Nanobody edits against a DUF1493 domain-containing protein

A helical phenylalanine, with acidic side chains beside it and a loop just beyond, marks the binding site on this target, a DUF1493 domain-containing protein from Burkholderiaceae. The binder is a 125-residue nanobody. All structures and outcomes here are computed, with binding predicted from a model's assessment of the interface and never measured.

Target sequence: MSQFTWNEFEDFVRREAGVSPKKILTKGHAVEGDLDITGDDAIEFMESFFDKFPVQVGDFEFNRYFSGEGFSLIEVARMVFSRKHQAKYDKVPLTLGMLYQAILDGEWNNQRLESLPR

Starting nanobody: QVQLQESGGGLVQAGGSLRLSCAASGRGVTIFNMGWFRKAPGKEREFVAAIKLILGTTYYADSVKGRFAFSRDNAKNTVYLQMNSLKPEDTAVYYCVAVTRAKYGDLTESDISYWGQGTQVTVSS

Predicted starting complex, target first:
Amino acid sequence: MSQFTWNEFEDFVRREAGVSPKKILTKGHAVEGDLDITGDDAIEFMESFFDKFPVQVGDFEFNRYFSGEGFSLIEVARMVFSRKHQAKYDKVPLTLGMLYQAILDGEWNNQRLESLPR
Amino acid sequence: QVQLQESGGGLVQAGGSLRLSCAASGRGVTIFNMGWFRKAPGKEREFVAAIKLILGTTYYADSVKGRFAFSRDNAKNTVYLQMNSLKPEDTAVYYCVAVTRAKYGDLTESDISYWGQGTQVTVSS
């Protein structure tokens, strides 16, 4: 059982991401989409998360959750014309709720975390 | 806290191949890097190859680039080193290593948190 509370996790997020003290953080907030944590900041954020909380990295994939390298013209065209177009532009959202659940689980499992209700 | 179990070493003729594996087990700490160091007789331990687990990036010592390939399984707590085109100078004890702190740059011996027992690789000429 994890010894970290939501409030302790929330304090971590505010500290590492420089989030305004006035902003209300919820489990539904996406790290990239709602908190604007991208690029090198996202790398540092995730490294700090795994350093602060004893969560095995497991099957975590950075590029699954955060904007990665550019797409080829062929990949972009296929995504624009396919039902998966929205998945490309939104990526799999990484939410604060998923991070907190990973703390409780002690291990990153993307299927389990991505299947959680909001 | 972390235990590392290597396997796959042995005797091989020059030009041959071996595949080393290392399984990590333990709890209470996060493993950030896994990799391999080696110790040849009369030489200092030297870095061979590693992976940064969060980003999935692999990197190699210049002496093994193009010949050795690093990979991992779906659980990401077991890593493999495919060693091709082996040379007599690759003869060494190969140690699996794990780092339990975030680390910028290349690994040095002082960064290593846990060492495996080592597995002997002998390349005959």

Numbering is sequential along each chain and follows no antibody scheme. The central phenylalanine is the target's Phe50. The site also includes helical Ile43, Met46, Glu47, Asp51 and Phe62, and a loop from Phe53 to Phe60. The starting nanobody meets it with Val29, Thr30 and Phe32 of CDR1 and Leu53, Ile54 and Leu55 of CDR2. Each step edits the running best and is compared with it.

Step 1. T30L and F32Y in CDR1, with I54V in CDR2, make the modelled interaction much weaker. Before the edits, the binder's Thr30 hydrogen bonds to the backbone of target Phe50, Phe53 and Val55. Binder Phe32 lies against target Phe50 and Asp51, and binder Ile54 fills a largely hydrophobic patch. The variant has no reliable pose, so its contacts are unknown. Leucine lacks threonine's hydroxyl, tyrosine adds one, and valine is shorter than isoleucine, but these effects cannot be separated here. The starting design remains the running best.

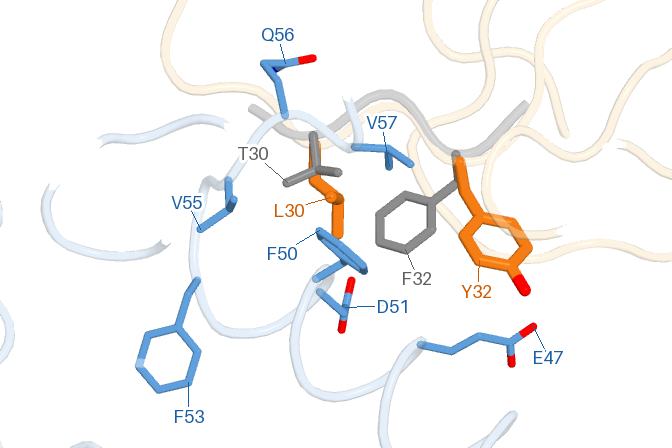
T30L and F32Y are overlaid on the earlier pose near target Phe50, Asp51, Phe53 and Val55, with old side chains gray, new ones orange and target residues blue. In every panel, a dashed line is a polar contact in that particular model; the text follows the consensus of the predictions, so the two can differ.

Step 2. L55A in CDR2 is expected to reduce affinity. The binder's Leu55 rests against target Ile43 and Phe62, whereas alanine makes no lasting contact. A methyl group is probably too short to reach these hydrophobic side chains, leaving them uncovered. Leucine is kept.

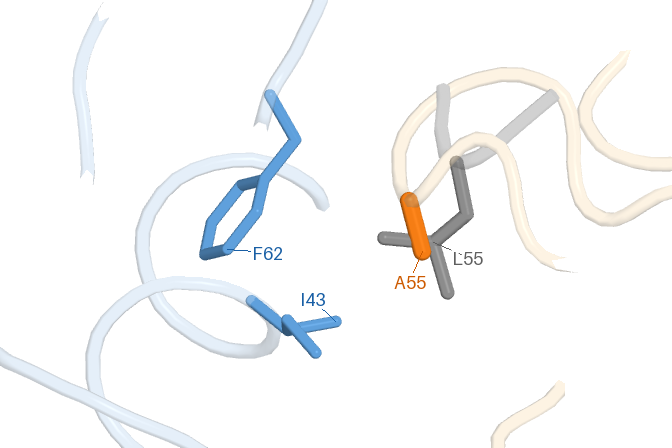
L55A is shown with target Ile43 and Phe62.

Step 3. With G28I and V29F in CDR1 and L55K in CDR2, the modelled interaction gets far weaker. The binder's Gly28 originally grazes target Pro54, its Val29 makes a backbone hydrogen bond to target Gln56, and its Leu55 covers target Ile43 and Phe62. The model cannot place the variant with confidence. Added bulk may crowd CDR1 against the target loop, and lysine brings charge to a hydrophobic contact, though no single edit can be blamed. All three are discarded.

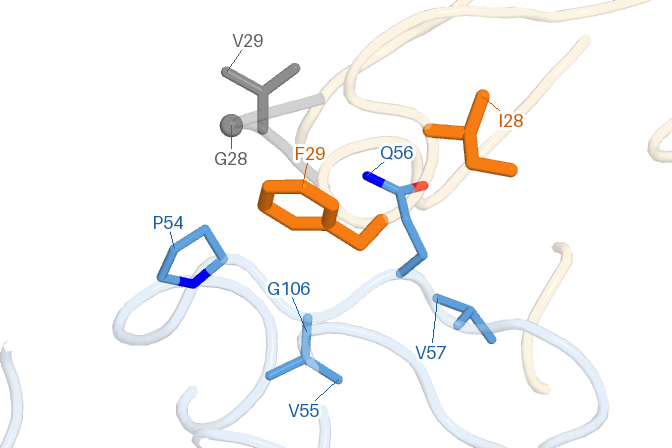
V29F and G28I are overlaid on the earlier pose beside target Pro54, Val55, Gln56 and Val57.

Step 4. I54E in CDR2 is expected to reduce affinity sharply. The binder's Ile54 nestles among target Met46, Glu47, Phe50, Val57 and Phe60, and no dependable pose emerges with glutamate in its place. A carboxylate here would have to shed water in mostly nonpolar surroundings while approaching the like charge of Glu47, which plausibly explains the loss. Isoleucine stays.

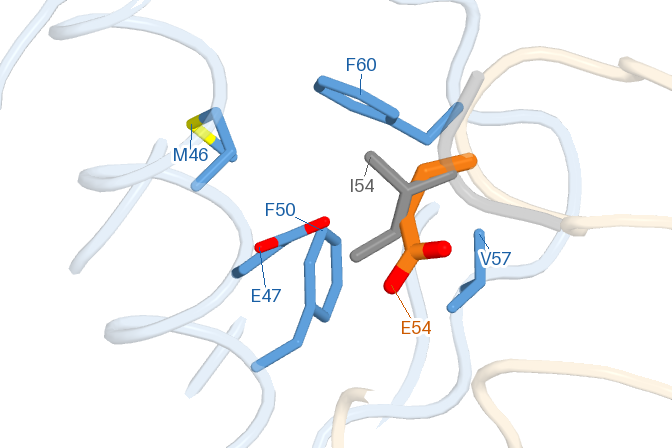
I54E is overlaid on the earlier pose among target Met46, Glu47, Phe50, Val57 and Phe60.

Step 5. G56S in CDR2 makes the modelled interaction stronger. Neither glycine nor serine at this binder position touches the target consistently, so contacts do not explain the gain. Serine allows fewer backbone conformations than glycine and may steady the loop that presents the binder's Leu53, Ile54 and Leu55. This variant becomes the running best.

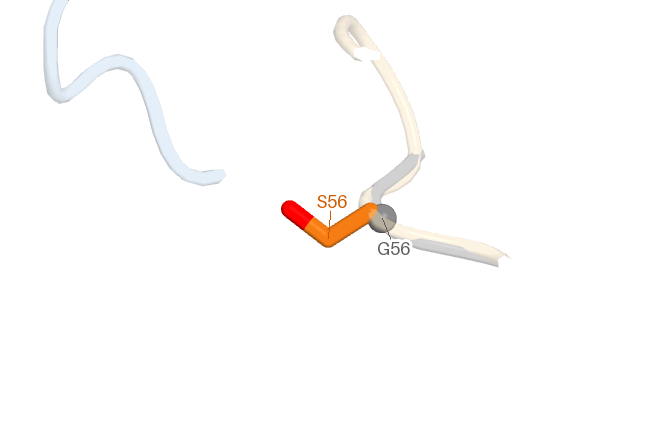
G56S is shown with no target residue close enough to be drawn.

Step 6. R101K in CDR3 leaves predicted affinity about the same. The edit preserves a positive charge on a long, flexible side chain, and neither residue holds a contact with the target in this design. The running best keeps arginine.

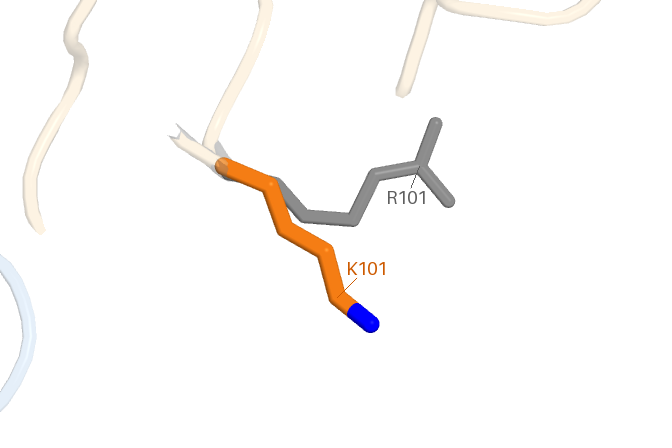
R101K is shown without target residues, as none lies close enough.

Step 7. After L53A in CDR2, the modelled interaction is much weaker. The binder's Leu53 leans on target Val57, and the alanine variant settles into no trustworthy pose. The effect is large for so modest a contact, which suggests that leucine may also support the shape of CDR2 or shield neighboring contacts from water. The edit is not carried forward.

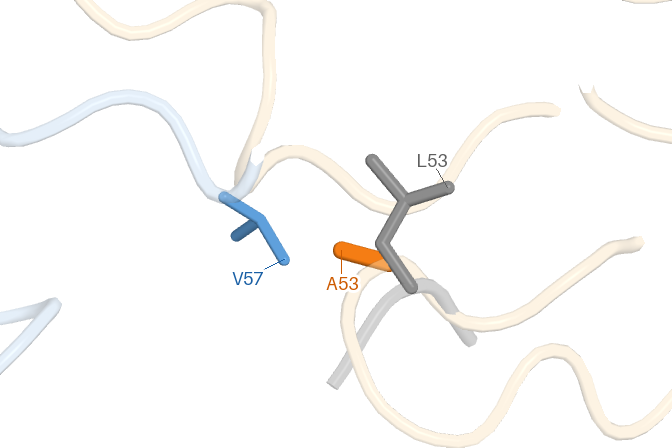
L53A is overlaid on the earlier pose next to target Val57.

Step 8. S113G in CDR3 is expected to reduce affinity. The position has no persistent target contact before or after the edit, but elsewhere the binder's Thr30 loses its hydrogen bond to the backbone of target Phe53. A more flexible CDR3 might shift how the whole nanobody sits, although the contacts do not establish that link. Serine is retained.

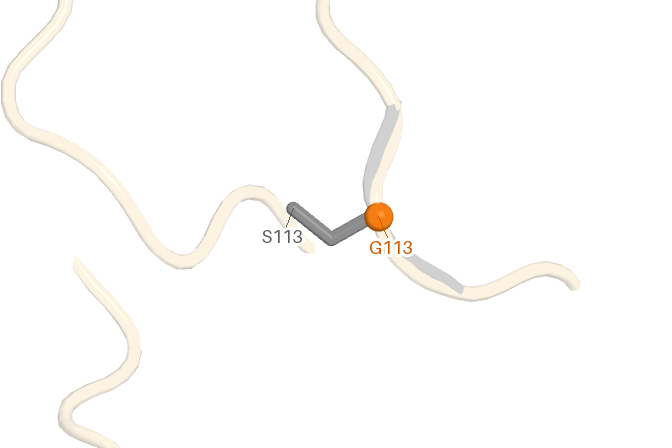
S113G is shown with no target residue near enough to appear.

Step 9. Combining I31N in CDR1 with I54V and L55R in CDR2 makes the modelled interaction far weaker. In the running best, the binder's Ile31 only brushes target Gln56 and Val57. Binder Ile54 lies against target Glu47, Phe50, Val57 and Phe60, and binder Leu55 against target Ile43 and Phe62. The variant's placement is too uncertain to assign contacts. Each edit shrinks a hydrophobic side chain or replaces it with a polar one, so lost nonpolar packing is a reasonable guess, with the individual shares unknown. None is kept.

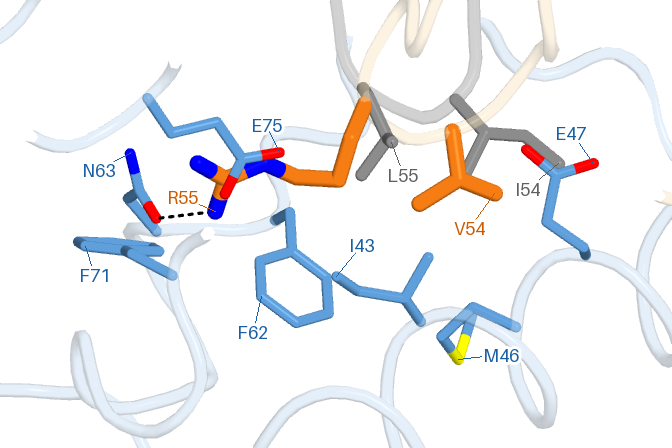
I54V and L55R are shown with target residues including Ile43, Met46, Glu47 and Phe62.

Step 10. T30M in CDR1 is expected to reduce affinity greatly. The binder's Thr30 both packs against target Phe50 and Val55 and hydrogen bonds to the backbone of Phe50, Phe53 and Val55. With methionine, the model finds no convincing pose. The longer side chain has no hydroxyl and probably fits poorly where the target's helix gives way to its loop. This agrees with step 1, and here position 30 is changed alone. Threonine remains.

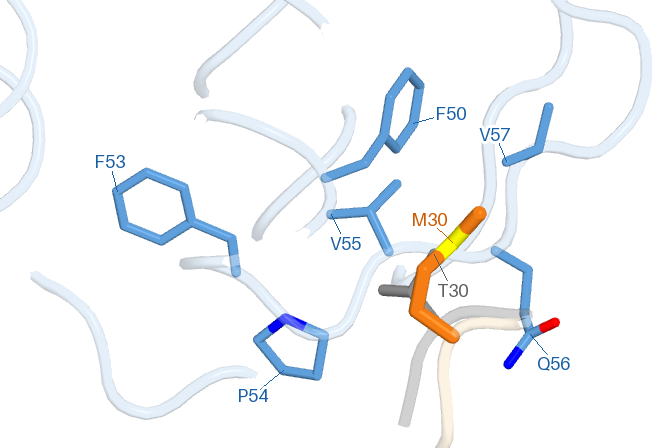
T30M is shown beside target Phe50, Phe53, Pro54 and Val55.

Step 11. K52E in CDR2 is expected to enhance affinity. Neither residue contacts the target steadily, but the binder's Ile31 gains a backbone hydrogen bond to target Gln56. With acidic residues in the site, simple charge attraction is an unlikely reason for the gain. The reversal may instead adjust how the binder's loops sit against one another. The variant becomes the running best, carrying G56S and K52E.

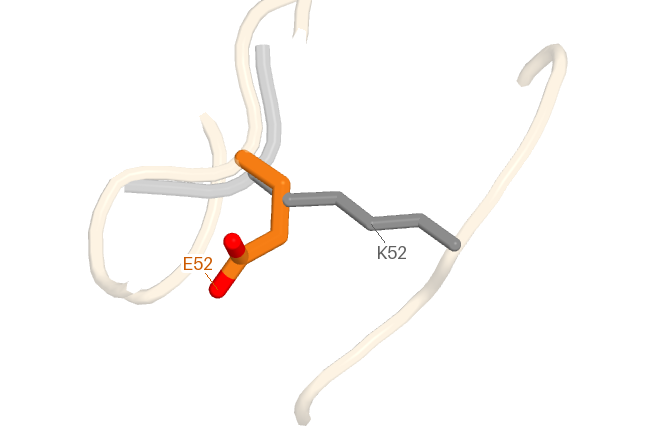
K52E is shown with no target residue within drawing range.

Step 12. With F32V in CDR1 and R101K and Y104H in CDR3, the modelled interaction gets stronger. The binder's Phe32 had packed against target Phe50 and Asp51, while valine only skims Phe50 and Val57. Binder Lys101 now lies against target Asp51 and forms a salt bridge with it, where arginine had no stable contact. Binder His104 keeps tyrosine's hydrogen bond to target Glu47 but not its packing, and the backbone bond from binder Ile31 to target Gln56 disappears. R101K alone was neutral in step 6, so its new contact seems to depend on context. Removing the ring at position 32 may open a path to Asp51, but the gain can be credited only to the set. All three edits enter the running best.

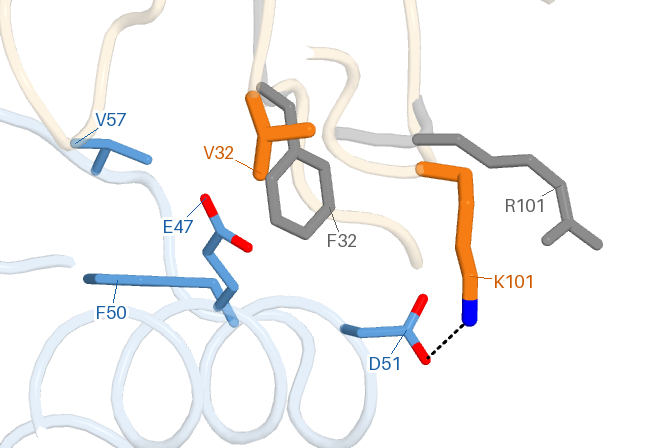
F32V and R101K are shown with target Glu47, Phe50, Asp51 and Val57.

Step 13. T30G in CDR1 makes the modelled interaction much weaker. Glycine makes only glancing contact with target Phe50 and Val55, and threonine's hydrogen bonds to the target backbone are gone. The binder's Ile54 picks up packing against target Met46 and Val57, which evidently does not compensate. Since both a longer residue and a smaller one fare badly at position 30, the likely requirement is threonine's combination of a hydroxyl and a compact, branched shape. The edit is dropped.

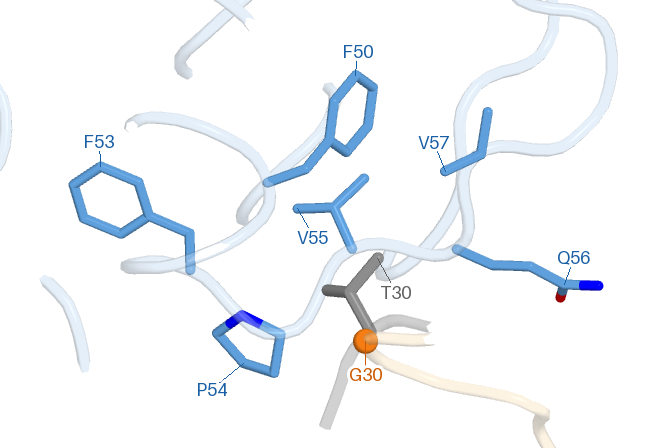
T30G is shown near target Phe50, Phe53, Pro54 and Val55.

Step 14. V29M and I31Y in CDR1, together with L55R in CDR2, are expected to reduce affinity substantially. At binder position 29, a light touch on target Pro54 becomes one on Gln56. Binder Tyr31 packs against target Gln56, where isoleucine had grazed Val57. Binder Arg55 keeps target Ile43, gives up Phe62 and forms a salt bridge with target Glu69, while binder Ile54 gains target Met46. However, the binder's Thr30 loses its hydrogen bonds to the backbone of target Phe50 and Phe53, and its Leu53 leaves target Val57. The new contacts appear to come at the cost of more valuable ones, though the responsible edit is unclear. The running best is unchanged.

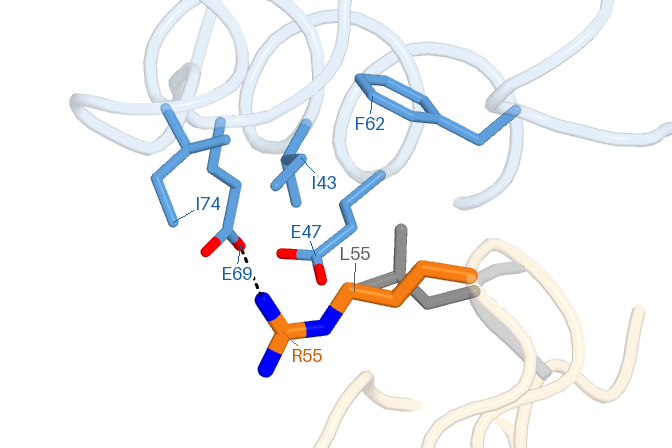
L55R is shown with target residues including Ile43, Phe62 and Glu69.

Step 15. G26Y in CDR1 leaves the modelled interaction far weaker. The binder's Gly26 has no regular contact with the target, and the variant cannot be positioned reliably, so contacts offer no explanation. Glycine may permit a backbone shape that CDR1 needs, or there may be no room for an aromatic ring. Glycine is kept.

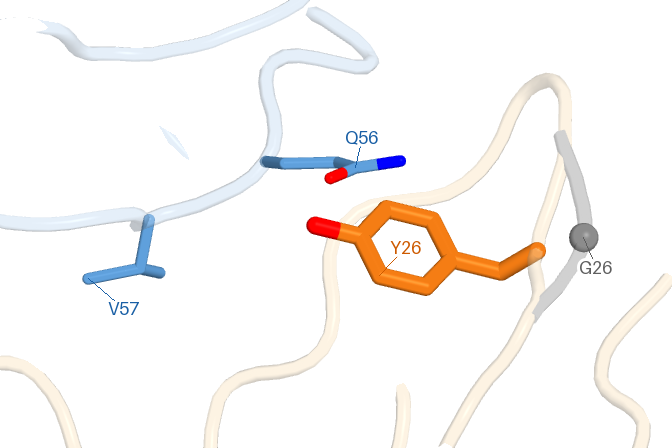
G26Y is overlaid on the earlier pose with target Gln56 and Val57.

Step 16. L55T in CDR2 is expected to reduce affinity. Threonine still reaches target Ile43 but loses leucine's contact with Phe62, while the binder's Ile54 gains packing against target Met46. As with alanine in step 2, the shorter side chain seems unable to span Ile43 and Phe62. Leucine stays.

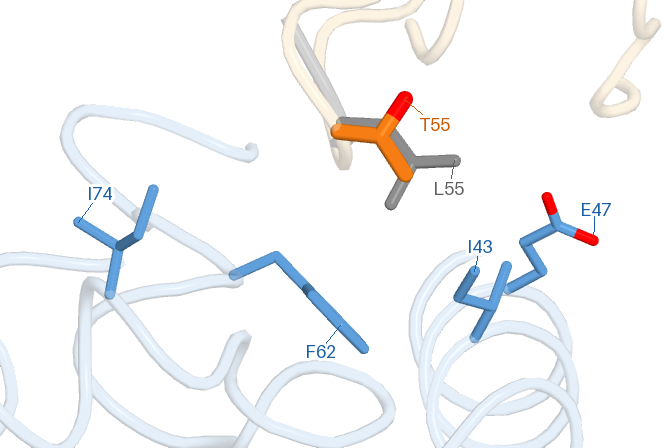
L55T is shown with target Ile43, Glu47, Phe62 and Ile74.

The best design overall is the one from step 12, carrying F32V, K52E, G56S, R101K and Y104H. Its modelled interaction is much stronger than that of the starting nanobody, and its interface is predicted with confidence.

Final nanobody: QVQLQESGGGLVQAGGSLRLSCAASGRGVTIVNMGWFRKAPGKEREFVAAIELILSTTYYADSVKGRFAFSRDNAKNTVYLQMNSLKPEDTAVYYCVAVTKAKHGDLTESDISYWGQGTQVTVSS

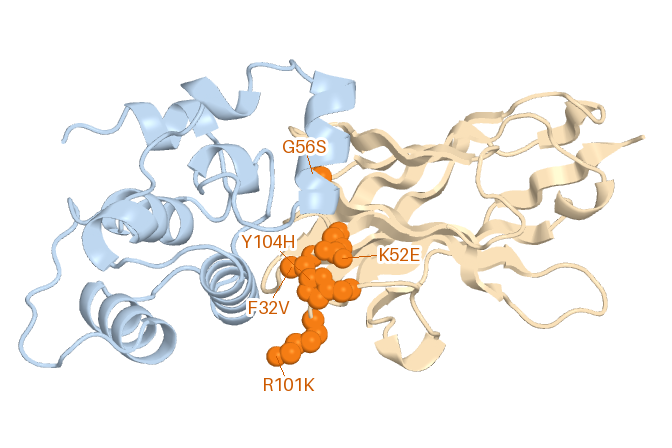
The whole final complex is shown with the target pale blue, the binder pale orange and the side chains that differ from the start as orange spheres.

For this target, the predictions favor a polar anchor beside a hydrophobic strip. The anchor is the binder's Thr30, small enough to fit against target Phe50 and Val55 while hydrogen bonding to the backbone of Phe50, Phe53 and Val55. The strip is CDR2 and calls for sizeable aliphatic side chains: Leu53 on target Val57, Ile54 on target Glu47, Phe50 and Phe60, and Leu55 across target Ile43 and Phe62.

At the acidic edge, the favored design pairs binder Lys101 with target Asp51 and hydrogen bonds binder His104 to target Glu47, an arrangement reached only together with the smaller Val32. Binder Ala102 also packs against Glu47, and framework Asn74 against target Asp59. The binder's Glu52 and Ser56 each improve predicted binding without a steady target contact.

The predictions argue against replacing the binder's Thr30, shortening Leu53 or Leu55, putting an acid at position 54, adding bulk at Gly26 or changing Ser113 to glycine. Variants with a positive charge at position 55 also fare poorly, although always alongside other edits. A new salt bridge or packing contact appears to be a poor trade when the threonine anchor or the hydrophobic strip is disturbed.